The starting design was a 121-residue nanobody, modelled against a largely helical patch on a RAMA domain-containing protein from Clostridium.

Target sequence: MDDLTLLKLLIQEKKYPYFTDDELTGFLVINGNNIRLTAGKLVLMKADGEKSIKVGPITIENPGPEYWNNLSRQYISEYQQESASSGYYNTSMKRVDE

Starting nanobody: EVQLLESGGGLVQPGGSLRLSCAASGFTIRDSSMYWVRQAPGKGPEWVSTIIGRRAFIYYADSVKGRFTISRDNSKNTLYLQMNSLRAEDTAVYYCAKVDPYSYPGDFSYRGQGTLVTVSS

A model of the two together, with the target as the first chain:
């Protein structure tokens, strides 16, 4: 799965459209192509979205700022843990003896 | 054909200002994410600033925040970088750039020839 497709899944872009592909690519680039970090930042932008979202002839309800803020916290936490764990495991930090 | 042409570089004293221009052709700058990247002698490329898409989301590297301003004039299809309070460490060749959305992210598919900015006493 390519990075753009994965990003769209994480930010639920199909159900709650907010960005164009060009915009998503731009955000990936400035965040070093880190998917979790980018997703965490982008879902915060959806928290400022309107309560009702028009997708063609269909109107859907934005789940609201609390939903997006919780999702952002989850993704940023996963990013921070992955970065620390990768460095930690790559440098052979052990449970007890470390 | 996508073409980017930077201009406005030169020699300036510390604390001075310059405005860089990037004339774009072959695409509409309003609909694109555009980047300023610089490369100092002996160093790798460093991202400076970005204006993202039609909605013009604007971001800066921490090293230039508060001193540099990115903008564009959609009627002239031109990107700008206003650089104020210049420092010696801002000395670099400055490129404007565009990423092809169908390329692998992180590649600057198109950039101009660059314009040299030298900040020296």

Every structure here was predicted, and every effect on binding was computed from those structures rather than measured. Residues are numbered sequentially along each chain, not by an antibody scheme.

The nanobody's CDR2 supplied much of the contact. I52 lay against the target's E23, G26 and F27, F57 against its F27 and M45, and Y59 against its F27 and I30. R55 formed a salt bridge with target E23 and rested on target Y18, also hydrogen bonding to that loop residue's backbone. T50 and the framework residue W47 both met target I30. In CDR1, S33 hydrogen bonded to target D22 and Y35 leaned on target V29, while in CDR3 the backbone of P105 hydrogen bonded to target N33.

Each design was built from the best one so far, called the reference, and compared with it. Mutations always refer to the nanobody.

S33Y, in CDR1, was predicted to be very harmful. The serine had hydrogen bonded to both the side chain and the backbone of target D22, and with tyrosine there the nanobody could not be placed reliably. A large aromatic ring probably did not fit so close to the target helix.

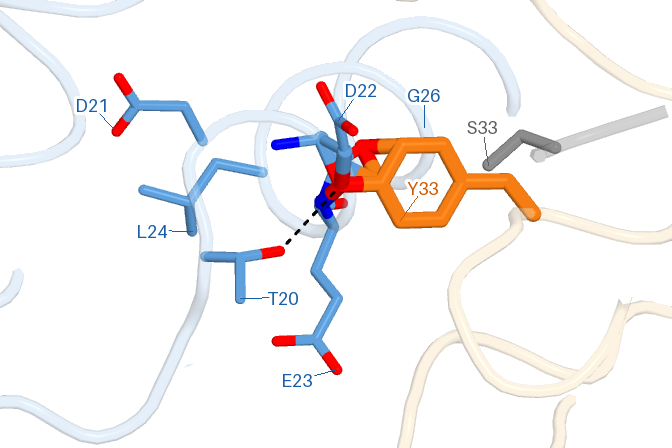
S33Y near target D21, D22, E23 and G26, with the old side chain in gray, the new one in orange and target residues in blue. Throughout, dashed lines are the polar contacts of just the one model drawn; the text counts only contacts that most of the models share.

Y35N/I52F sharply reduced predicted binding. The pair replaced the ring lying on target V29 with a short amide and put a bulkier side chain over target E23, G26 and F27. No dependable pose emerged, so lost packing could not be told apart from crowding.

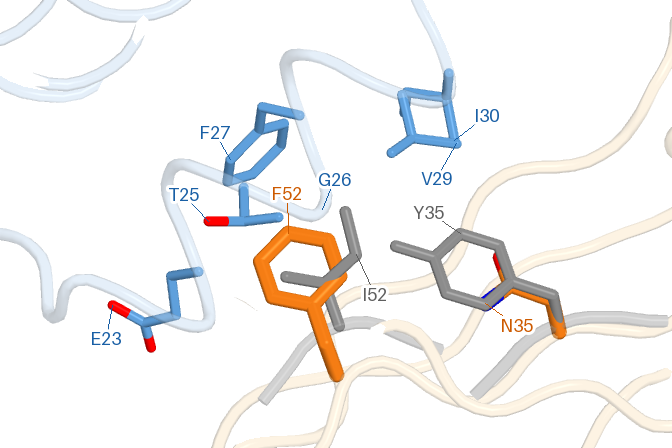
Y35N/I52F laid onto the reference pose, near target E23, G26, F27 and V29.

S33E/Y59M was expected to hurt badly, and its position on the target was uncertain. Glutamate would bring a longer, negatively charged side chain next to the acidic target D22, while methionine removed the ring that had covered target F27 and I30. Either could have contributed.

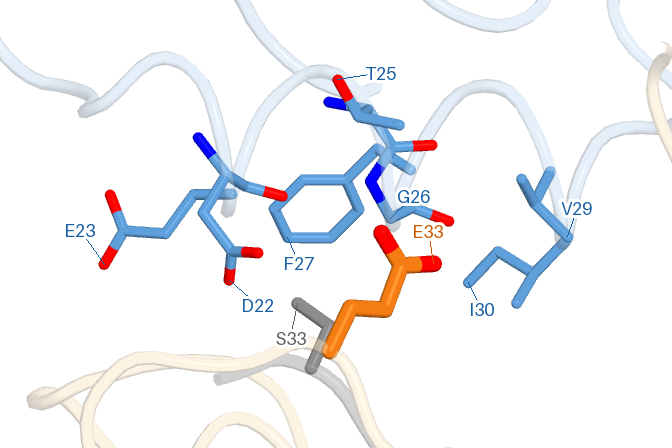
S33E laid onto the reference pose, with target D22, E23, T25 and G26.

With Y59F/F108W, predicted binding was reduced. Phenylalanine kept the ring that had met target F27 and I30 but dropped its hydroxyl, and tryptophan enlarged a CDR3 residue that had only grazed target V29. The modelled complex was too uncertain to show which mattered.

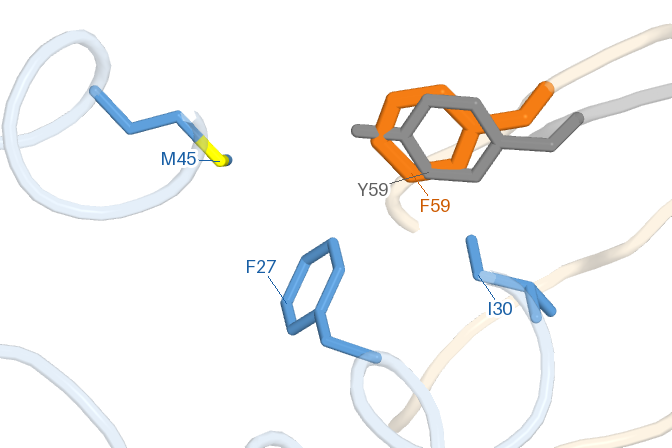
Y59F beside target F27, I30 and M45.

Y104N, in CDR3, was predicted to be harmless, with no real gain. The tyrosine had only brushed target D3, and the asparagine found no lasting contact in a shifted pose. The ring seemed to contribute little, and the starting design remained the reference.

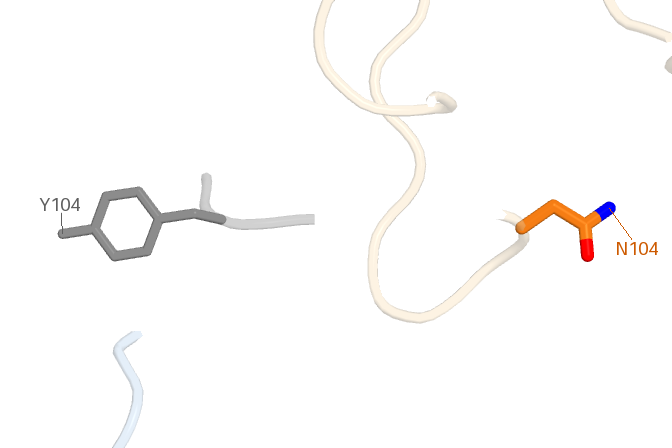
Y104N with the old nanobody laid onto the new pose and no target residue near enough to draw.

S33A/R55N left predicted binding about the same and was not kept. Alanine gave up the hydrogen bonds to target D22, and asparagine lost the salt bridge to target E23, making only faint contact with target Y18 and R95. The nanobody shifted, however. Its D31 backbone now hydrogen bonded to target T20, and its R54 bonded to the backbone of target Y18 and, through its own backbone, to target E23. These new bonds may have offset the losses, so the tie did not mean the old contacts were idle.

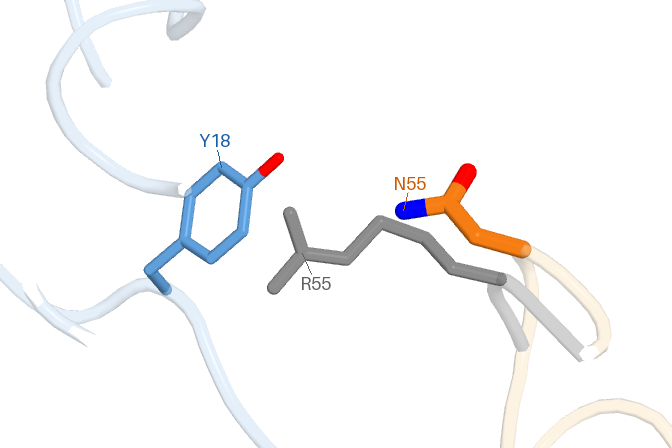
R55N near target Y18, with the old nanobody laid onto the new pose.

V99S, in CDR3, was expected to hurt. The valine had sat in light contact with target T25 and V29, and the serine version had no trustworthy placement. Such slight contacts did not explain the loss well, though a nonpolar side chain may have helped support the loop.

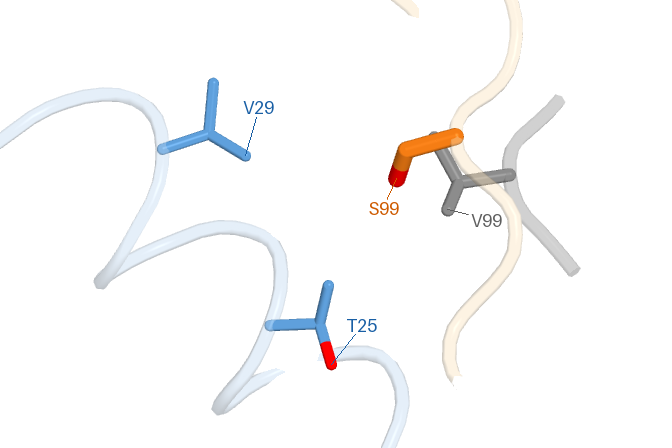
V99S next to target T25 and V29.

For F57I/G106Q, predicted binding was essentially unchanged. Isoleucine only skimmed target F27 and M45, where phenylalanine had packed, and glutamine made marginal contact with target T25 and N33. Meanwhile the nanobody's Y102 settled against target D21 and its Y104 against target D2, perhaps making up for the looser fit in CDR2. Neither mutation was carried forward.

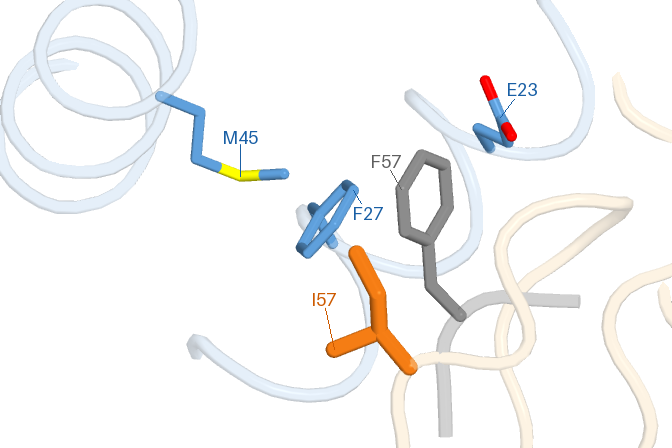
F57I facing target E23, F27 and M45.

S33T/T50V was predicted to be helpful and became the new reference. Threonine preserved the serine's hydrogen bonds to target D22 while adding a methyl group. Valine packed against target I30 as threonine had, with a methyl in place of the hydroxyl. A fully nonpolar side chain may have suited that isoleucine better, or the branched threonine may have steadied CDR1. The contact partners were the same as before, and neither mutation was tried alone, so the credit belonged to the pair.

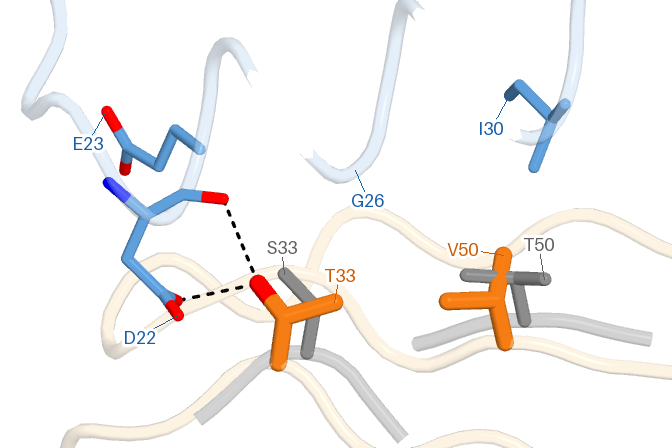
S33T/T50V with target D22, E23, G26 and I30.

On this reference, I52F/G53K greatly reduced predicted binding. Phenylalanine still covered target E23, G26 and F27, but lysine found no stable partner where glycine had been close to target D22 and E23. The pose moved, and although the nanobody's R54 gained a salt bridge to target E23, its T33 lost the bond to the backbone of target D22. The added bulk may have pushed the nanobody out of its close fit.

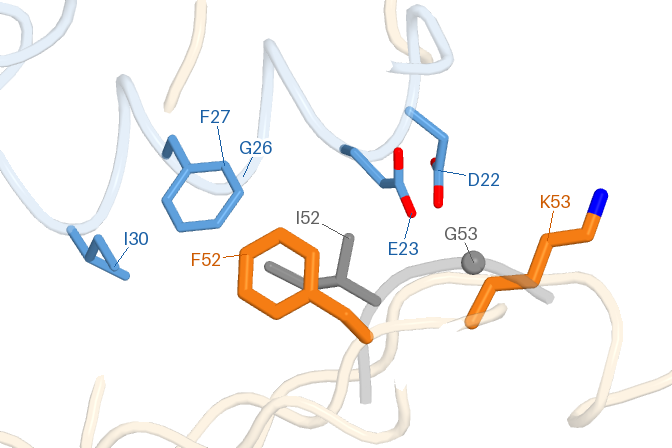
I52F/G53K alongside target D22, E23, G26 and F27.

R55I was expected to hurt severely. Arginine had paired its positive charge with target E23 and reached the backbone of target Y18. A short hydrocarbon side chain could do neither, which plausibly explained why the prediction no longer settled on a clear binding arrangement.

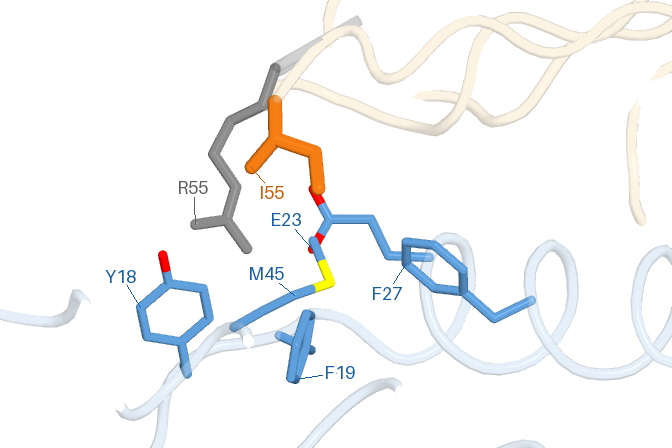
R55I near target Y18, F19 and E23.

F57W improved predicted binding and joined S33T/T50V in the reference. Tryptophan kept the packing against target F27 and M45 and extended it to target F19 and E23. The nanobody's W47 also picked up contact with target V29. The broader indole ring apparently covered more of this mostly hydrophobic patch, and because the mutation came alone, the gain could be assigned to it.

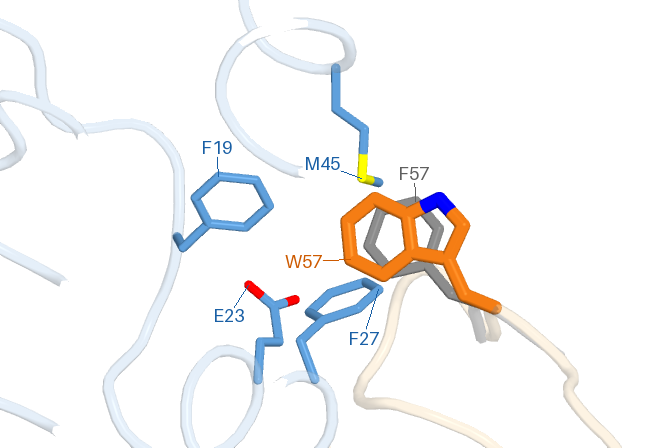
F57W against target F19, E23, F27 and M45.

I52Y was predicted to be strongly harmful. Tyrosine retained the packing on target E23, G26 and F27 and added hydrogen bonds to the backbone of the latter two, while the nanobody's P101 backbone bonded to target T25. In exchange, T33 lost its bond to the backbone of target D22, and W47 came away from target V29. The same T33 bond had gone with I52F/G53K, suggesting that a ring at position 52 disturbed the neighbouring fit by more than new hydrogen bonds could repay.

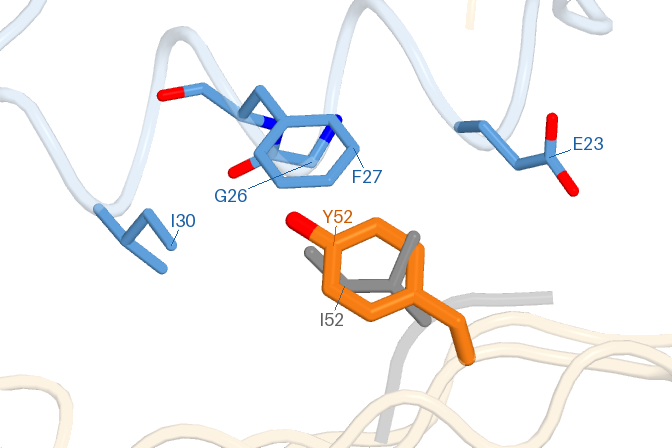
I52Y over target E23, G26, F27 and I30.

Predicted binding fell steeply with R55Y/W57I. Tyrosine kept none of the arginine's hold on target Y18 and E23, and isoleucine scarcely reached target F27 and M45. Elsewhere, the nanobody's T33 packed against target D22 and its K98 formed a salt bridge with that residue, but V50 lost target I30 and P105 lost target L28. Weakening two neighbouring CDR2 contacts at once probably outweighed the gains.

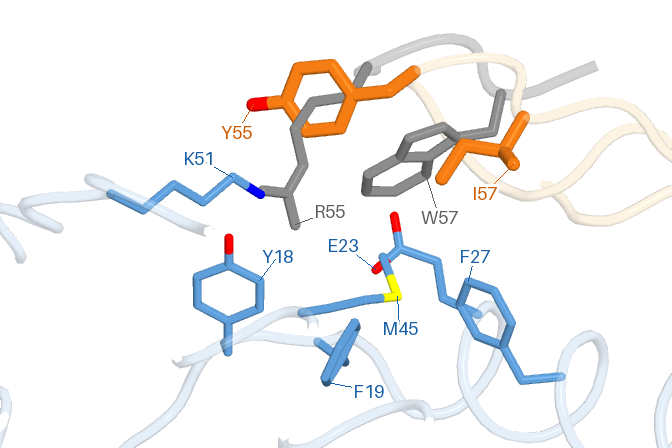
R55Y/W57I among target Y18, F19, E23, F27 and M45.

T33R/W57M was expected to do substantial harm, and no convincing complex was found for it. Arginine might look like a natural partner for target D22, but it was probably too long for the space where threonine had hydrogen bonded. Methionine also gave up the broad ring lying on target F19, E23, F27 and M45, so the blame could not be divided.

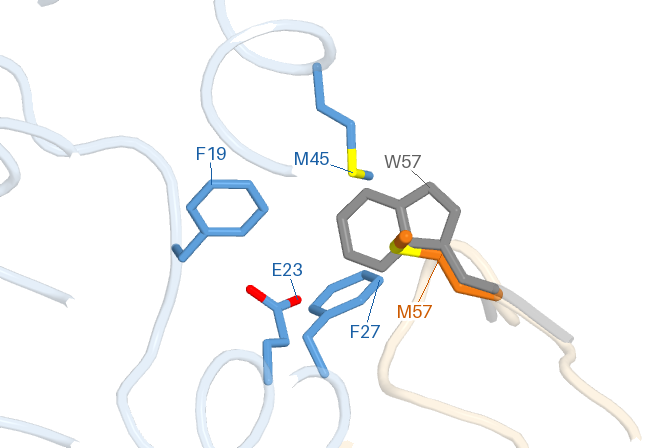
W57M laid onto the reference pose, near target F19, E23, F27 and M45.

T33L reduced predicted binding by a wide margin and left the pose unresolved. Leucine was larger than threonine and had no hydroxyl to offer target D22. Since alanine had been tolerated here in one paired design, while every design with a larger residue fared poorly, size looked like the more likely problem.

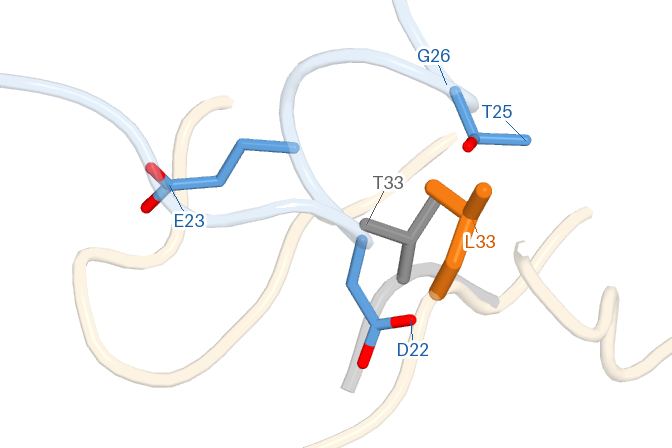
T33L beside target D22, E23, T25 and G26.

I52N/R55Y was predicted to be highly damaging. A polar amide replaced the hydrocarbon that had lain across target G26 and F27, and tyrosine removed the charge that had paired with target E23. Both were plausible causes, but the nanobody's placement was too doubtful to reveal new contacts.

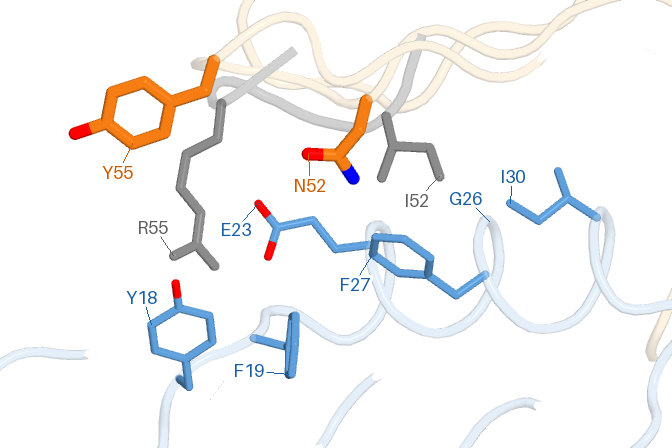
I52N/R55Y laid onto the reference pose, with target Y18, E23, G26 and F27.

S32A/R55Q was expected to hurt. Position 32 stayed at the fringe of target D22 with either side chain. Glutamine, shorter than arginine and uncharged, held on to neither Y18 nor E23 of the target, and the nanobody's V50 lost its packing against target I30. The contacts pointed toward position 55, though this design did not isolate it.

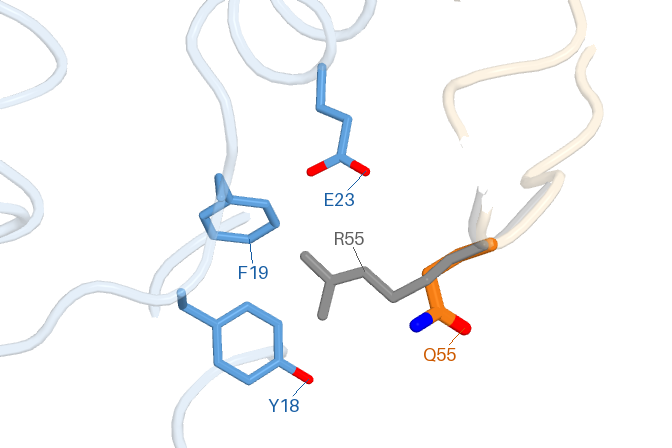
R55Q close to target Y18, F19 and E23.

Y35V made little difference to predicted binding and was not adopted. The tyrosine had rested on target V29, whereas valine made no consistent contact with the target. That packing appeared dispensable, possibly because the nanobody's W47 also reached target V29 in this reference.

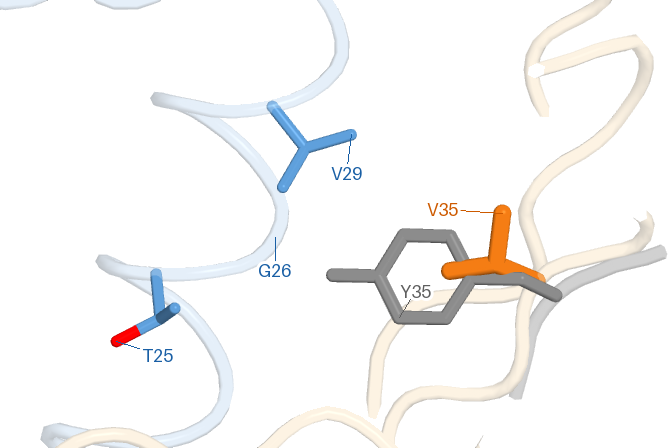
Y35V near target T25, G26 and V29.

The best design overall was S33T/T50V/F57W. Its predicted binding was much better than that of the starting design, and its interface was modelled with moderate confidence.

Final nanobody: EVQLLESGGGLVQPGGSLRLSCAASGFTIRDSTMYWVRQAPGKGPEWVSVIIGRRAWIYYADSVKGRFTISRDNSKNTLYLQMNSLRAEDTAVYYCAKVDPYSYPGDFSYRGQGTLVTVSS

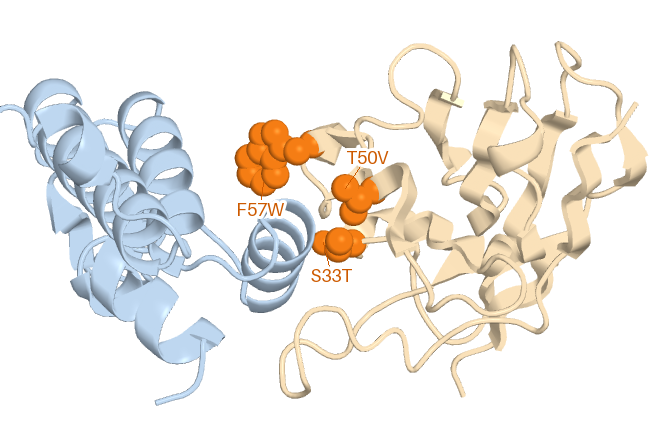
The whole final complex, with the target in pale blue, the nanobody in pale orange and the side chains of S33T/T50V/F57W as orange spheres.

Taken together, the predictions favored a binder that covered the target's nonpolar surface around F27, I30 and M45 and offered polar partners to its acidic D22 and E23. CDR2 carried much of that interface. It did best with a broad aromatic tryptophan at 57, an aliphatic isoleucine at 52 over target G26, and a long, positively charged arginine at 55 reaching target Y18 and E23. In CDR1, position 33 called for a small side chain, and the favored combination was threonine there, hydrogen bonding to target D22, with valine at 50 against target I30. The nanobody's W47 and Y59 completed the packing around that isoleucine. In CDR3, V99, P101 and P105 lay along target D21, D22, T25 and L28, and Y102 hydrogen bonded to target D21.

The predictions argued against large side chains at 33, aromatic rings at 52 and serine at 99. A polar residue at 52 also fared poorly, though only as part of a pair. Replacing R55 was tolerated only in a design where the pose shifted and its neighbour R54 took over similar contacts. The tyrosines at 35 and 104 could each be exchanged for a smaller residue at little predicted cost. Extra bulk was favored at 57, where it reached more target surface while leaving the surrounding contacts intact.